The target is a DUF1905 domain-containing protein from Rhizobium, or possibly one domain of it: MEFEAEIWKYEGPGGWHFVTVPGDIGFQIKAENGFDGPGWGMIKVRATVQGASVETSIFPDKTSGSYLLPLKASLRKAARLAAGDTIRVRLNIIA

The starting design is a 64-residue minibinder: QPLENMSPRARRLARELLRSMGGDPADWYDEDEVPTEDPEVTEEVIILSLAMVLVDFMGPEVNQ

The binder rests two helices against the target's strands and loops. The first brings L13, L17 and M21 to a surface formed by target W40, M42, F59 and W16. The second sets V53, F57 and M58 among target aromatics that include W8, Y10, F18 and F59. Between the helices, a binder loop running through W28 meets target G14 and the stretch from P70 to R76. All structures here, and all judgments of whether a mutation helps, hurts or preserves binding, are computed rather than measured.

The first round, E31H, leaves predicted affinity about the same. The binder's loop glutamate touches target P13 and G14 and hydrogen bonds to the G14 backbone, whereas histidine finds no lasting partner. Binder V34 now reaches G14, which may compensate. The starting design remains the working design.

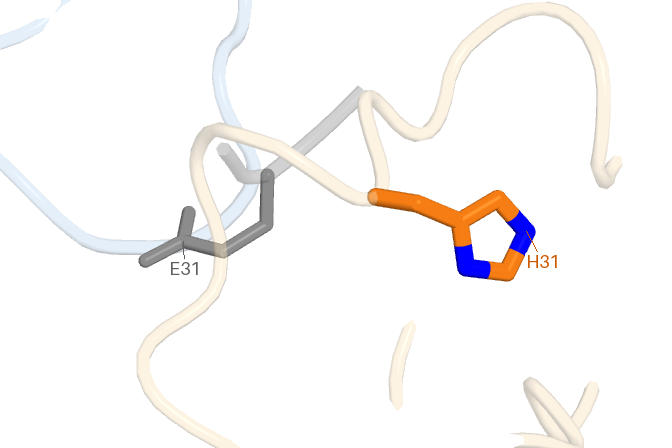
E31H, with the old binder overlaid on the new pose, the old side chain gray and the new one orange; target residues, blue in close-ups, are too distant to appear. Here and below, any dashes link polar atoms that lie close in one sampled model; the text counts only contacts that most of the models share.

Y29L is predicted to strengthen binding and enters the working design. Tyrosine at this loop position contacts only target G14, while leucine also reaches W16. Next door, the backbone of binder W28 gains hydrogen bonds to target A73 and R76, although binder D27 gives up some contacts. The smaller, branched side chain probably fits better beside the indole ring and lets the loop settle.

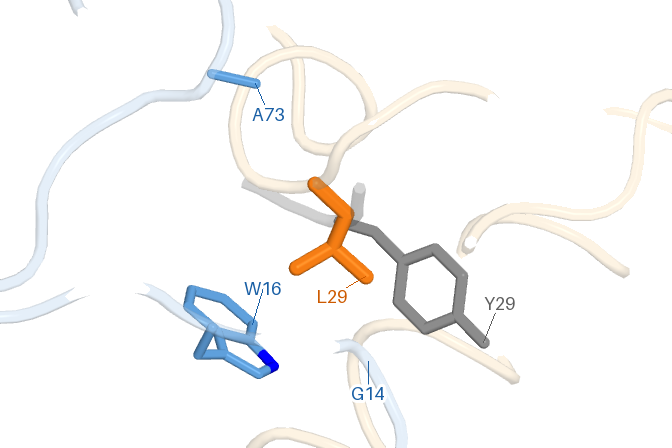
Y29L with target G14, W16 and A73.

With L13V/I46V/V62L, the predicted effect is neutral, and the mutations are set aside. In the first helix, V13 keeps target W40 but no longer reaches M42. Binder V46 still meets target W16, and L62 still meets W40. Each swap preserves an aliphatic contact with a tryptophan, which may be why little changes.

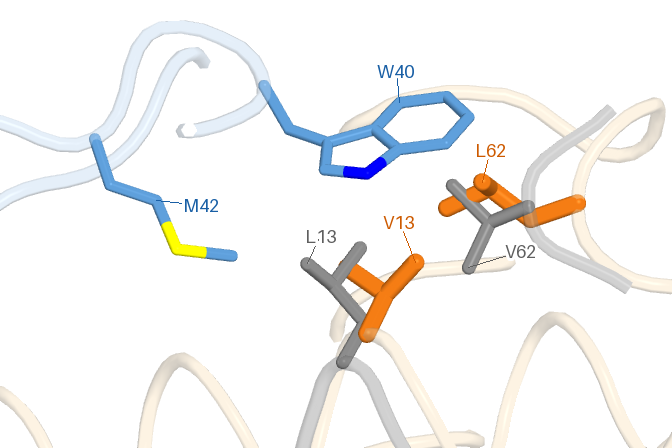
L13V and V62L with target W40 and M42.

L13K also leaves predicted affinity essentially unchanged and is not kept. Lysine loses target M42 but stays against W40, presumably through its hydrocarbon stem, and binder E16 gains a hydrogen bond to that tryptophan. The position evidently tolerates a charge.

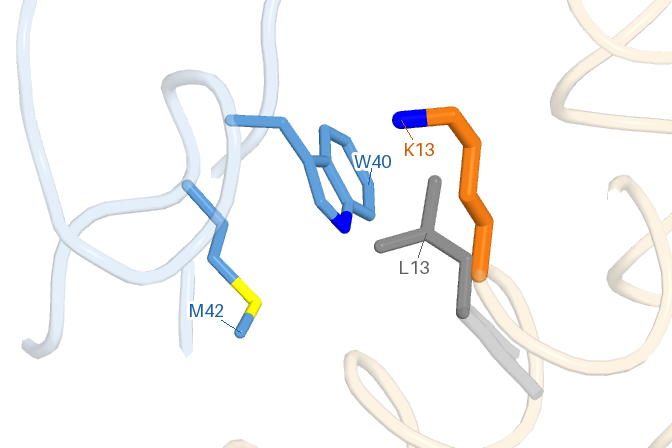
L13K with target W40 and M42.

Tested alone, I46V neither improves nor degrades the modelled interface. Both side chains reach from the second helix to target W16, so the extra carbon of isoleucine seems dispensable. The working design retains I46.

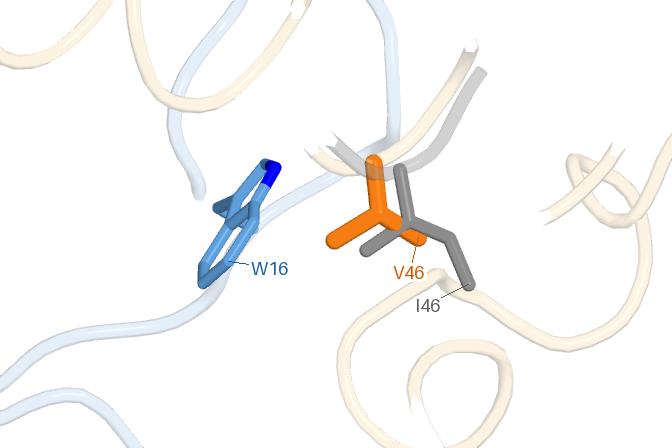
I46V with target W16.

L54Y/D56P/E61R is predicted to weaken binding severely and is discarded. In the working design, L54 lies against target M42 and F59, D56 hydrogen bonds to Y10, and E61 forms a salt bridge with K62. The variant cannot be placed reliably, so its contacts are unknown. Crowding by tyrosine, helix disruption by proline and charge repulsion by arginine are all plausible causes.

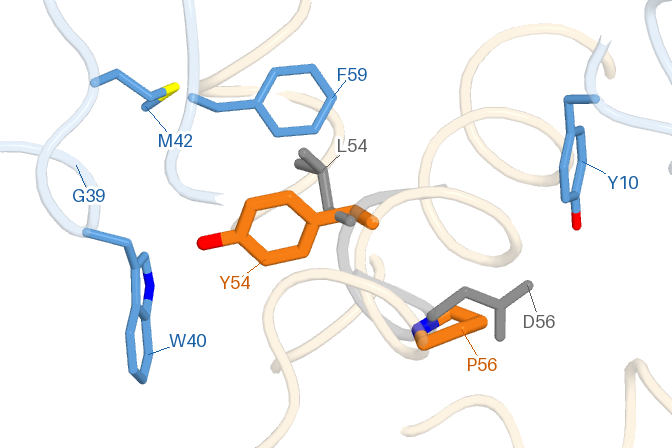
L54Y and D56P with target Y10, G39, W40, M42 and F59.

Predicted affinity decreases with R9P/M21R/V62I, which is also dropped. Binder P9 only grazes target W40, where arginine makes fuller contact, while I62 keeps its hold on that ring. Binder M21 nestles among target W16, T56, S57 and P70, but R21 leaves them for a salt bridge with E55. That ion pair may be poor compensation, although the proline could equally be responsible.

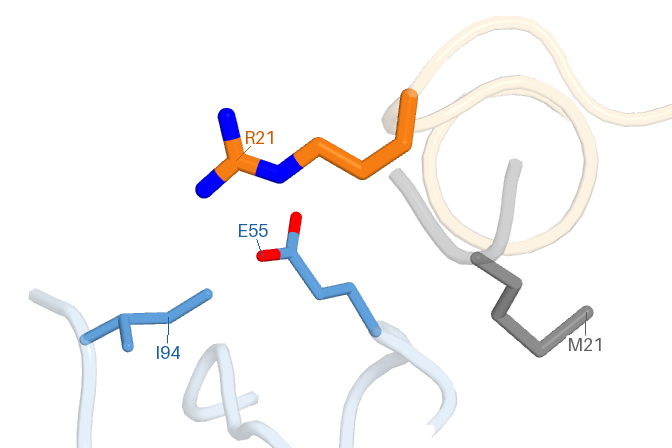
M21R with target E55 and I94, the old binder overlaid on the new pose.

For L13G, the predicted effect is negative, so leucine stays. Glycine makes almost no contact with target W40 or M42. Since valine and lysine are tolerated without reaching M42, the likelier costs are the uncovered W40 and glycine's tendency to loosen a helix.

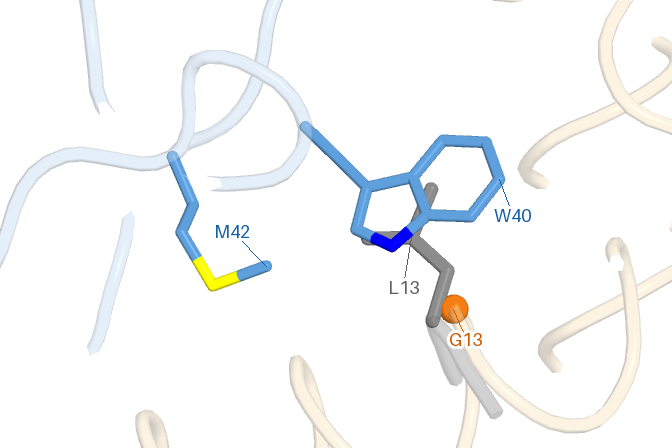
L13G with target W40 and M42.

The modelled interface deteriorates with E61I, and the mutation is rejected. Glutamate, in the binder's terminal loop, both leans on target W40 and pairs with K62. Isoleucine cannot form the salt bridge and scarcely meets the ring, suggesting that reach and negative charge serve better here than hydrophobicity.

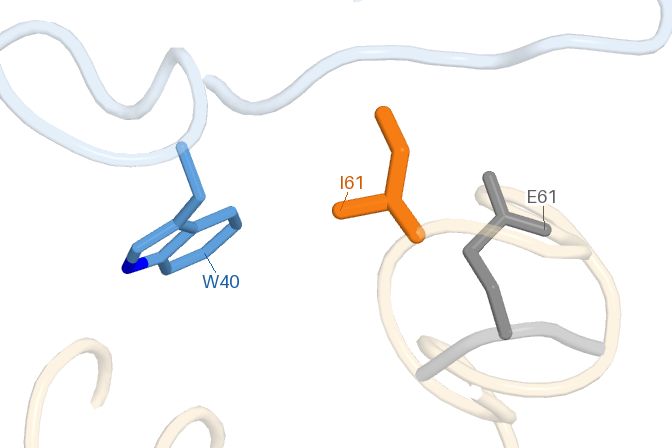
E61I with target W40, the old binder overlaid on the new pose.

S49F makes no appreciable difference to predicted affinity and is not adopted. Serine in the second helix touches target P13 and hydrogen bonds to W16. Phenylalanine trades that bond for nonpolar contact across P13, G14 and W16, while binder M21 loses touch with W16. The gains and losses appear to cancel.

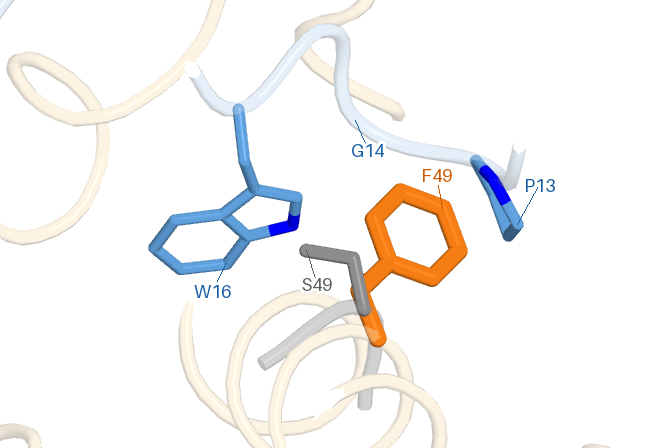
S49F with target P13, G14 and W16.

S20N is likewise predicted to preserve binding, and the working design stands. The first-helix serine hydrogen bonds to target S57, whereas asparagine rests against K44. That hydrogen bond therefore seems replaceable.

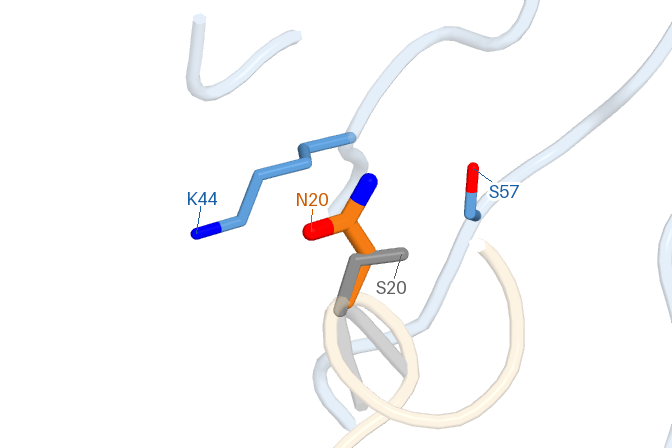
S20N with target K44 and S57.

With L13F/G59S/E61G, predicted affinity decreases sharply, and none of the mutations is kept. Binder F13 adds target G39 to its contacts with W40 and M42, while position 59 goes from a glancing contact with target K62 to no steady one. Binder G61 loses the K62 salt bridge and most contact with W40. This echoes E61I, but the larger drop cannot be assigned to any single mutation.

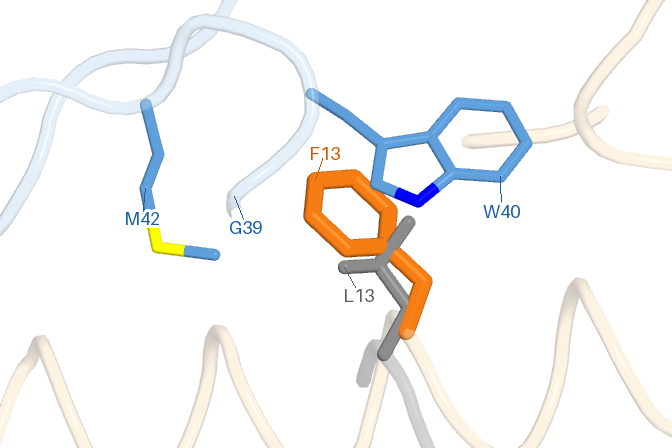
L13F with target G39, W40 and M42.

L3Y/L17M/M58Q is predicted to weaken binding and is set aside. Binder Y3 still meets target P13, and M17 still meets M42 and F59. The clearest change is at the end of the second helix, where M58 spans target W40, M42, F59 and P60. Glutamine keeps W40 and hydrogen bonds to the P60 backbone but abandons M42 and F59. A polar amide may suit this greasy patch poorly, though it is not tested alone.

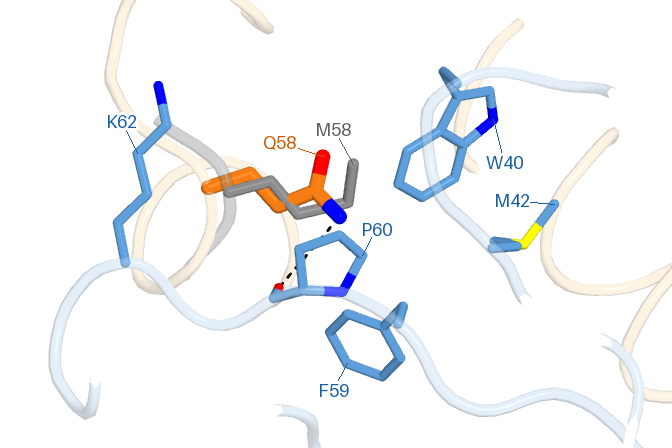
M58Q with target W40, M42, F59, P60 and K62.

Predicted affinity increases with M6L/L13V/V34L, which becomes the working design. Binder loop positions 6 and 34 have no steady target contact before or after. V13 keeps target W40, while M42 loses contact with binder positions 13, 54 and 58. The contacts do not explain the gain, and no single mutation can be credited.

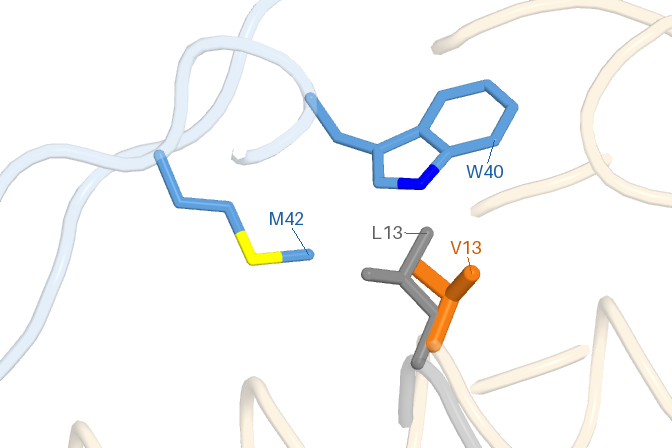
L13V with target W40 and M42.

The predicted effect of L29Y/M52Q/F57Y is strongly negative, so the working design is unchanged. Restoring binder Y29 forfeits the contact with target W16, and Q52 leaves target P13, merely brushing Y10. Binder Y57 stays among target W8, Y10 and L68 but loses D61. Undoing the favorable Y29L probably contributes, and the added polarity at the other sites may compound it.

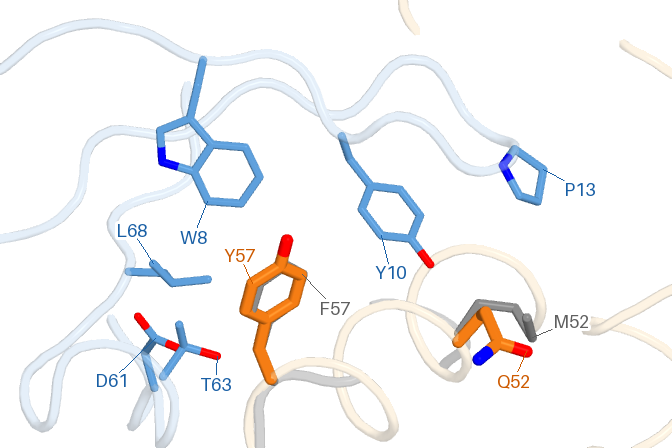
F57Y and M52Q with target W8, Y10, P13, D61, T63 and L68.

N5Q leaves the modelled interface about as favorable as before and is not carried forward. Neither amide makes steady contact with the target from this binder loop, consistent with the lack of effect.

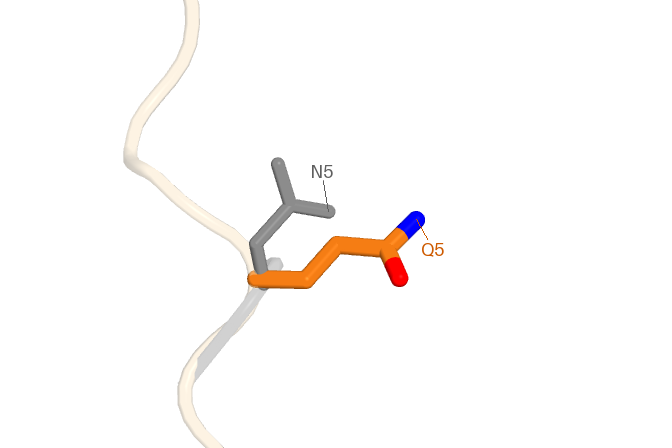
N5Q, with no target residue near enough to be drawn.

The best design overall carries M6L/L13V/Y29L/V34L. It is predicted to bind much more strongly than the starting design, with a confidently modelled interface: QPLENLSPRARRVARELLRSMGGDPADWLDEDELPTEDPEVTEEVIILSLAMVLVDFMGPEVNQ

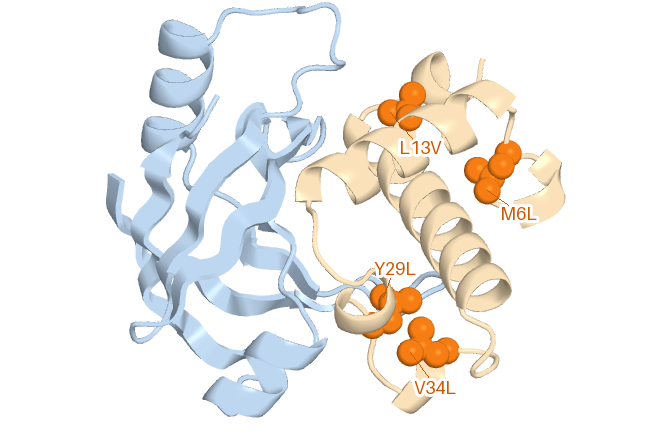
The final complex, with the target pale blue, the binder pale orange and side chains that differ from the start as orange spheres.

The predictions favor a binder that covers this target's aromatic residues with well-fitted nonpolar side chains. Target W16 gathers binder M21, W28, L29, I46, L50 and V53, and leucine is preferred to tyrosine at position 29. Binder L17, L54 and M58 cover target F59, while F57 sits among W8, Y10 and L68. Several of these binder residues are never mutated alone, so their importance is inferred from the modelled contacts.

Near target W40, binder position 13 needs a side chain, with leucine, valine and lysine all acceptable, and position 61 favors a glutamate that can reach target K62. Binder positions 5, 20, 31, 46 and 49 accept the replacements tried. The predictions argue against glycine at 13 and against removing the acid at 61. More tentatively, because the evidence comes from combined mutations, they discourage proline in either helix and polar replacements for the methionines at 21, 52 and 58.